# Editing a minibinder against citrate lyase acyl carrier protein

The target is the citrate lyase acyl carrier protein from Candidatus Moranbacteria.

Target sequence: MEIIIKIKERKISTILLQNKKEVDFLNIVEEHSLSEKLLPEIDRLIRKNKLKLEDIEKVTVDSDQEDNFTTTRIAKSVANAWNWNLKNKE

Starting binder: MTKEEARAELEKALEIIEKVESAGAEFSPETVEKLRKIGEKVMNEYLAEEHPKEDSNTIRMVRGQLVDALEYVEAGDIATTKELVKMMIRALN

A model of the two together, with the target as the first chain:
């Protein structure tokens, strides 16, 4: 299972994938809410699908904005922290 | 250090960041050093220790976010640093 944090035209979606197919998603509406809502929305997406954090093998970012945008950097920081956390659990 | 003390250190960092932001300034080398010392203190004195009463996934996530926040301090990205610090404070609530 994978999660993609997708940023398109200042809309942010969290998308759950199984075998590269979209299974579910949640939308986060506003950039100013991202720091507050991103992690709870990922947790909610996982729980909605009756999964555990351990079931998520990686988190990636798919942004149509440049890497110097704050929104992209926040999303990438969350993805990096998640992926680092998975490597260090074991 | 306690969780409350770690959160208080991060709140000090947030105040520093917000002061620089409100002044329309950039991170000075002195400010970078202050923020780095706060981050390293929280990392070494709280996040690196065992916390059997805390969610271990939360502690590990905050550690990763702190590493990234310190890199953004060095890069001078005030907005990203501010938001990551706010996320870490909420996570240690």
């Amino acid at each position: 299972m994978e999660i993609i944090i997708k940023i398109k035209e200042r809309k942010i979606s969290t998308i759950l994938l199984q075998n590269k197919k979209e299974v579910d998603f949640l939308n986060i509406v506003e950039e100013h809410s991202l720091s507050e809502k991103l992690l709870p929305e990922i947790d909610r997406l996982i729980r909605k699908n009756k999964l555990k954090l351990e079931d998520i093998e990686k988190v990636t970012v798919d942004s149509d904005q440049e890497d110097n945008f704050t929104t992209t950097r926040i999303a990438k920081s969350v993805a990096n922290a998640w992926n680092w956390n998975l490597k260090n659990k074991e | 250090m306690t969780k409350e003390e770690a959160r208080a250190e991060l709140e000090k960092a947030l105040e520093i960041i917000e002061k620089v932001e409100s002044a329309g300034a950039e991170f000075s080398p002195e400010t970078v050093e202050k923020l780095r010392k706060i981050g390293e203190k929280v990392m070494n004195e709280y996040l690196a220790e065992e916390h059997p009463k805390e969610d271990s996934n939360t502690i590990r996530m905050v550690r990763g976010q702190l590493v990234d926040a310190l890199e953004y301090v060095e890069a001078g990205d005030i907005a990203t640093t501010k938001e990551l610090v706010k996320m870490m404070i909420r996570a240690l609530n």

All structures and binding effects here are model predictions, so experiments might show something different.

## E83Y

Can tyrosine replace the binder's E83? E83Y scores below the starting design, which remains the template, the best design so far. On helix 4, the glutamate hydrogen-bonds to target S35 and rests against I74. The tyrosine candidate cannot be placed reliably, so a lost hydrogen bond is only a possible cause.

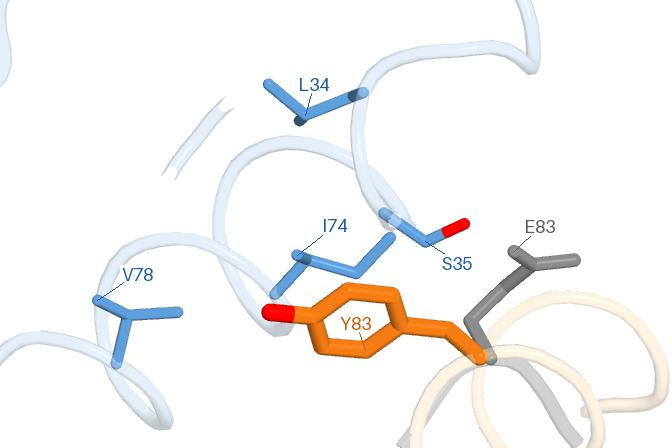
E83Y, with the old side chain gray, the new one orange, and target residues including S35 and I74 blue. Throughout, dashed lines are the polar contacts of just the one model drawn; the description keeps to bonds found in a majority of the models.

## M61L/Q65N/M87I

What do three conservative swaps do? M61L/Q65N/M87I scores about level with the template and is not kept. Binder position 61 shifts from target A81 and W82 to L39 and V78, while N65 gains a hydrogen bond to target S77. I87 preserves methionine's contacts with target S35 and L39.

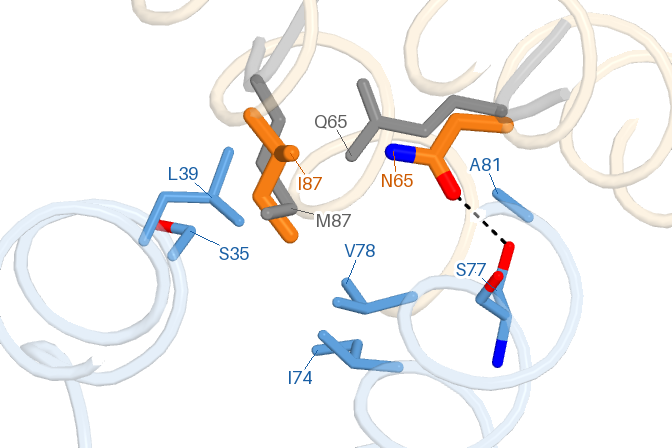
M87I and Q65N near target S35, L39 and S77.

## Q65L

How does leucine fare at position 65? Q65L is predicted to bind far more tightly and becomes the template. On helix 3, glutamine only grazes target L39, S77, V78 and A81, whereas leucine settles against S77 and V78. This largely nonpolar patch probably suits a hydrocarbon better than an amide, which is costly to pull out of water.

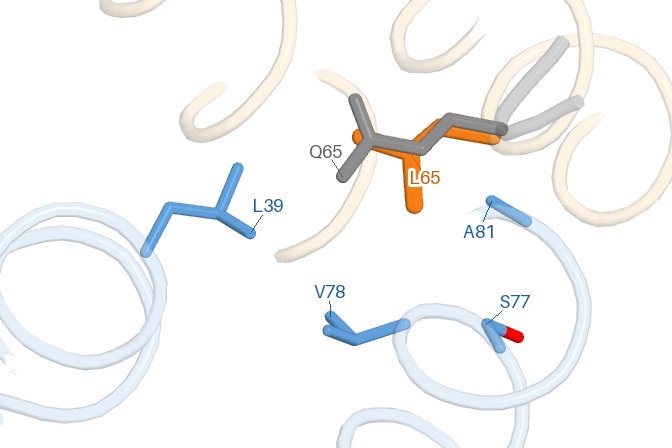
Q65L among target L39, S77, V78 and A81.

## M61Y/M87N

Can tyrosine and asparagine stand in for two methionines? M61Y/M87N underperforms badly in silico and yields no dependable structure. In the template, M61 touches target L39, A81 and W82, and M87 touches target S35, L39 and V78. Extra bulk at 61 or polarity at 87 could each disturb this packing.

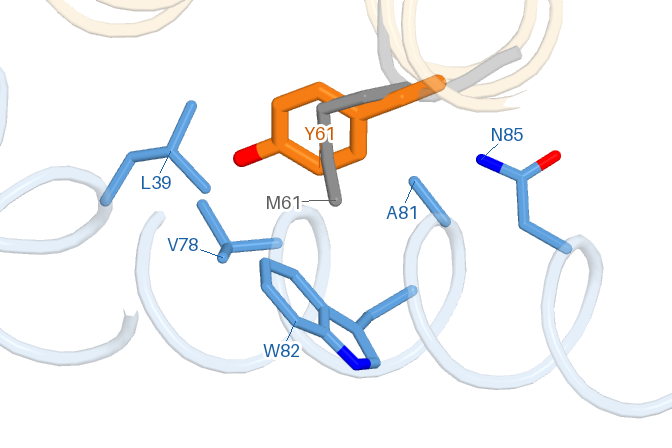
M61Y beside target L39, A81 and W82.

## R60N/M61I/T80Q

What happens when positions 60, 61 and 80 change together? With R60N/M61I/T80Q, predicted binding is much weaker. N60 keeps a hydrogen bond to target N85, I61 trades target A81 for N85, and Q80 hydrogen-bonds to target S77 and the R73 backbone. However, binder L65, D68 and Y72 lose their packing against target V78, S77 and R73, respectively. The new bonds may come at the expense of the surrounding fit.

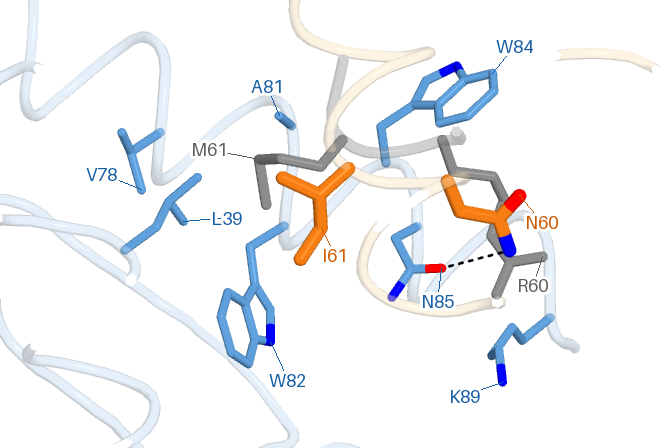
R60N and M61I near target A81, W82 and N85.

## D68P/M87S

How does the binder respond to proline and serine? D68P/M87S is predicted to destabilize the complex greatly. P68 loses aspartate's hydrogen bond to target S77 and may distort helix 3. S87 bonds to the backbone of target S35 but gives up methionine's packing. Elsewhere, binder K86 gains a salt bridge to target E36, and binder R60 leaves target W84. Either edit could be responsible.

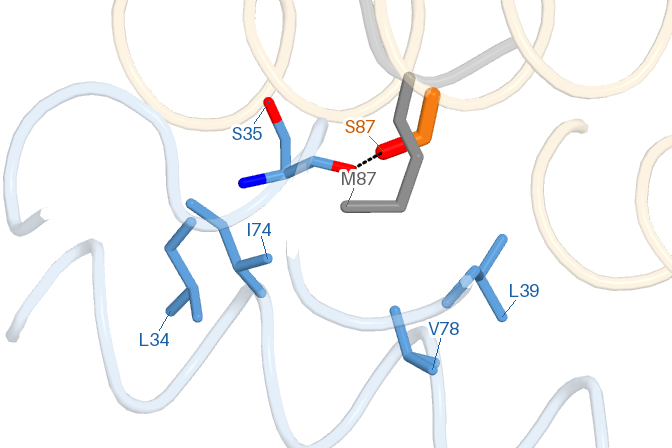
M87S near target S35, L39 and V78.

## N57D/D77P/A79S

What about edits at both ends of the interface? N57D/D77P/A79S scores far below the template. Originally, N57 touches target L53, the loop residue D77 forms a salt bridge with target R73, and A79 meets target T70. Proline cannot supply that charge pairing, but without a trustworthy structure the cause stays open.

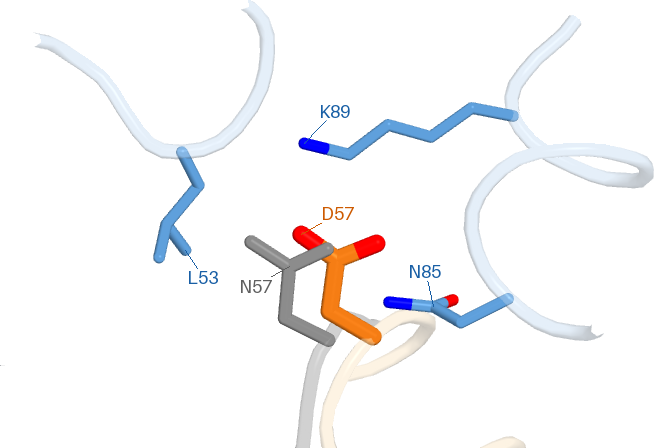
N57D with target L53, N85 and K89.

## M87Q

Can glutamine do methionine's job at 87? M87Q is predicted to bind far more weakly, and its placement on the target is uncertain. The two side chains are similar in length, so this single edit suggests that the site formed by target S35, L39 and V78 needs nonpolar character.

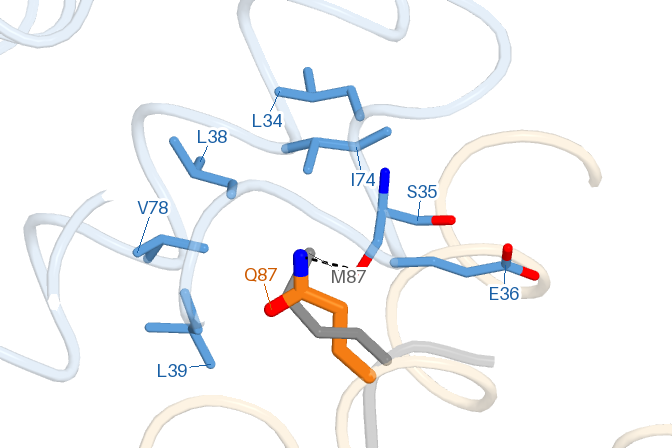
M87Q among target S35, L39, I74 and V78.

## R60N/R63Q/A75E

What follows from removing two arginines and adding a glutamate? R60N/R63Q/A75E outperforms the template in silico and is carried forward. E75 forms a salt bridge with target R73, where alanine had no steady contact. N60 keeps the hydrogen bond to target N85 while removing a positive charge near target K89. Positions 60 and 63 both give up packing against target W84, so better charge matching plausibly outweighs that loss, though no edit is isolated.

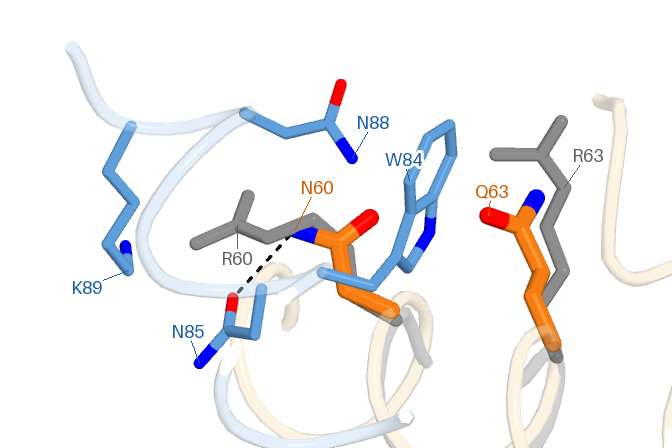
R60N and R63Q beside target W84, N85 and K89.

## M61W

Does tryptophan suit position 61? Predicted binding is weaker with M61W. The ring reaches target L53 and N85 and keeps W82, but abandons methionine's contacts with L39 and A81. Binder L65 also loses target V78, suggesting that the bulk disturbs neighboring packing.

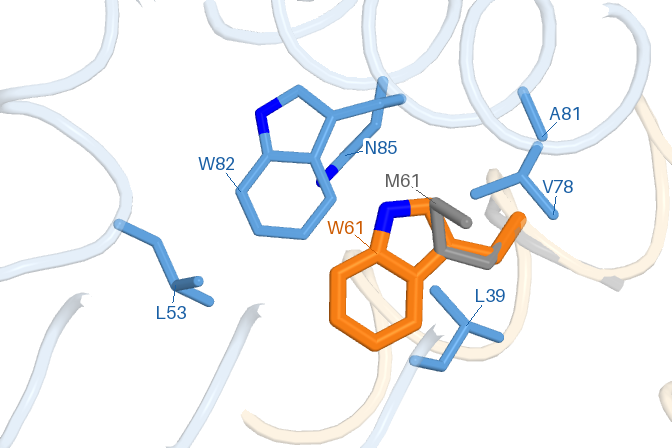
M61W among target L39, L53, W82 and N85.

## A79Q

Does a longer side chain matter at 79? A79Q leaves predicted binding essentially unchanged, so the template stays. Glutamine lies against target T70, which alanine only brushes, but this peripheral contact seems to add little.

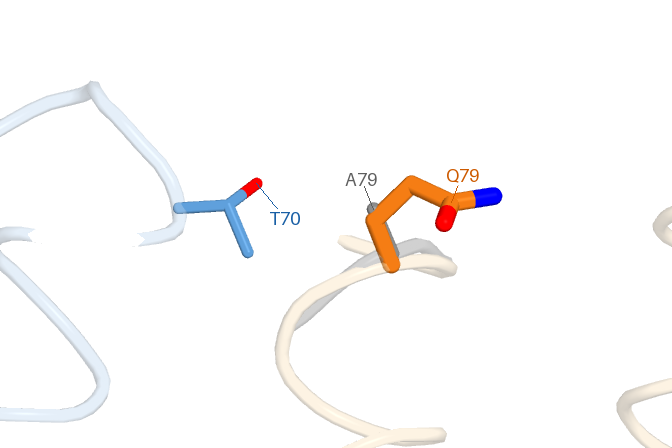
A79Q next to target T70.

## N60H/L84F

What do rings at 60 and 84 bring? N60H/L84F scores far below the template. H60 retains the bond to target N85 and adds W84, while F84 extends from target S77 to R73 and I74. Other contacts appear too, but binder L65 loses target V78 and A81, and binder M87 loses V78. The added bulk may pry the hydrophobic center apart.

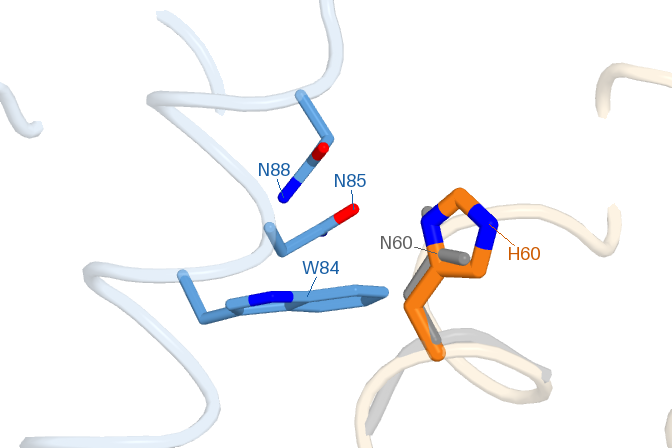
N60H beside target W84, N85 and N88.

## D68S/I78K

How do serine at 68 and lysine at 78 fare? D68S/I78K roughly ties the template and is not adopted. Serine loses aspartate's hydrogen bond to target S77, and binder position 78 has no steady target contact before or after. That bond therefore looks dispensable.

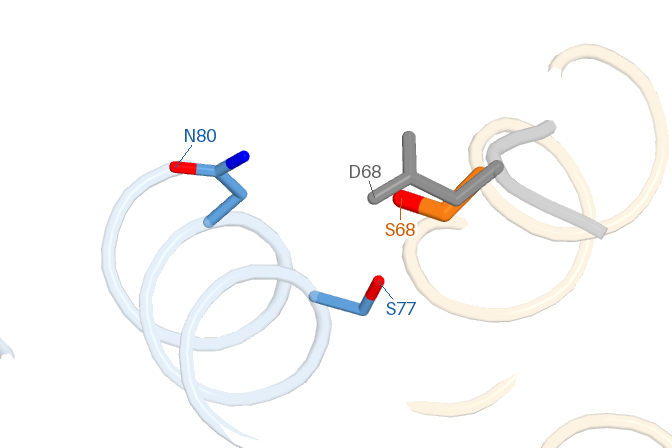
D68S near target S77 and N80.

## L65W

Is there room for tryptophan at 65? L65W scores about the same as the template, so leucine stays. Tryptophan keeps target S77 and A81, swaps V78 for L39, and hydrogen-bonds to the S77 backbone. Binder D68 and L84 lose packing against target S77, and binder M87 against L39, so gains and losses may cancel.

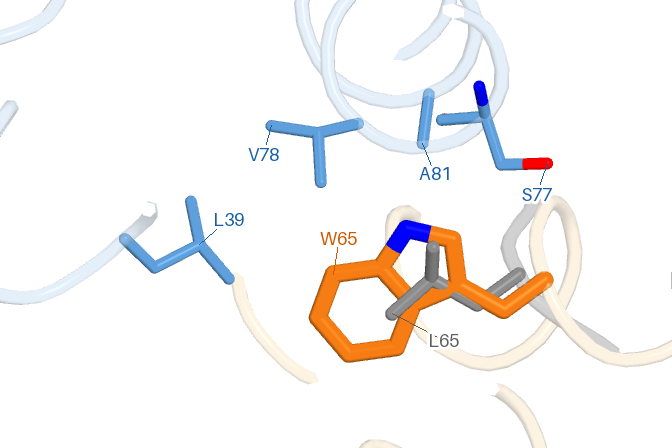
L65W among target L39, S77, V78 and A81.

## M61I/A91L

What do branched side chains do at 61 and 91? M61I/A91L is predicted to stabilize the complex and becomes the template. L91 reaches target L39, where alanine made no lasting contact. I61 keeps target A81 and exchanges L39 and W82 for N85. Binder N57 also packs against N85, while binder L65 loses target V78. Leucine may take over coverage of L39, but the two edits' contributions cannot be separated.

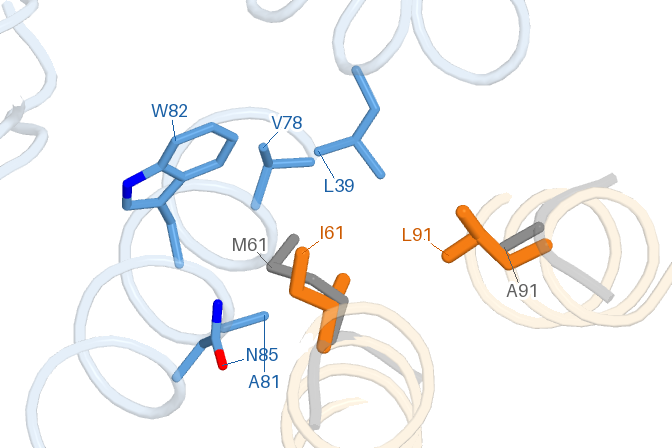
M61I and A91L near target L39, A81 and N85.

## N57S/Y72A

Can positions 57 and 72 be smaller? N57S/Y72A is predicted to bind much more weakly. S57 retains hydrogen bonds to target N85 and K89 but stops packing against L53 and N85. A72 hardly reaches target R73, which tyrosine lay against. Although binder A79 gains contact with target T70, lost packing at either edited site probably matters more.

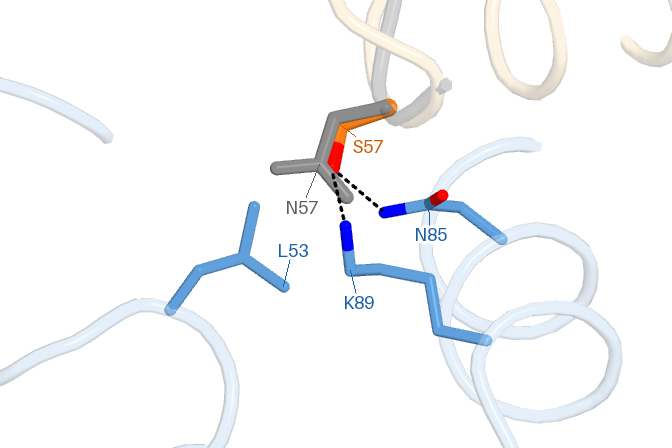
N57S with target L53, N85 and K89.

## N60L/L65R/M87F

What comes of changing the chemistry at 60, 65 and 87? N60L/L65R/M87F heavily underperforms in silico, with no reliable binding arrangement. Leucine cannot reproduce the side-chain hydrogen bond to target N85, arginine would bring charge beside target S77 and A81, and phenylalanine might crowd methionine's site. Any of these could contribute.

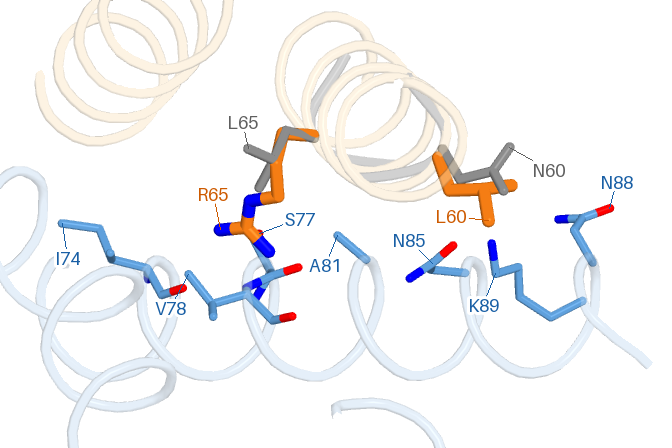
N60L and L65R laid onto the template's pose, near target S77, A81 and N85.

## The overall best design

The best design carries R60N/M61I/R63Q/Q65L/A75E/A91L. It scores far above the start, and its interface is predicted with confidence.

Final sequence: MTKEEARAELEKALEIIEKVESAGAEFSPETVEKLRKIGEKVMNEYLAEEHPKEDSNTINIVQGLLVDALEYVEEGDIATTKELVKMMIRLLN

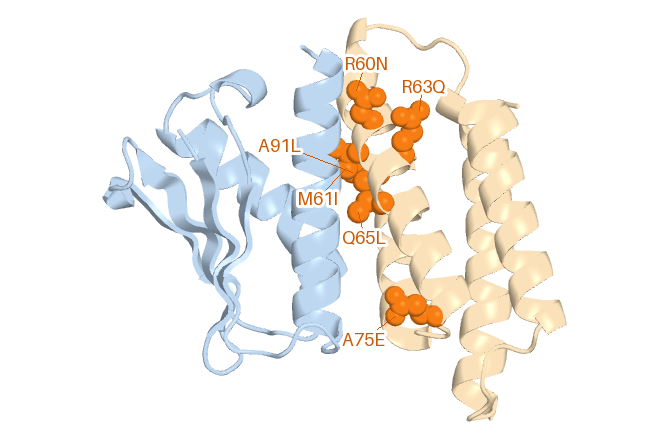
The final complex, with the target pale blue, the binder pale orange, and side chains that differ from the start as orange spheres.

## What this target wants

The predictions favor a hydrophobic center, with binder positions 61, 65, 87 and 91 covering the patch around target L39, V78 and A81. The clearest evidence is for leucine over glutamine at 65, where tryptophan does about as well, and methionine over glutamine at 87. Isoleucine at 61 and leucine at 91 are favored as a pair.

Around that center, the favored design meets target R73 with acidic E75 and D77 and aromatic Y72. Neutral N57 and N60 hydrogen-bond to target N85, and binder E83 to target S35. Much of this evidence comes from combined edits.

The predictions argue against polar residues at 87, tryptophan at 61 and tyrosine at 83. Less directly, they discourage proline at 68 or 77, arginine at 65, and shrinking 57 and 72 together. Larger residues at 80 and 84 also call for caution, since those candidates gain contacts yet lose central packing and score far lower.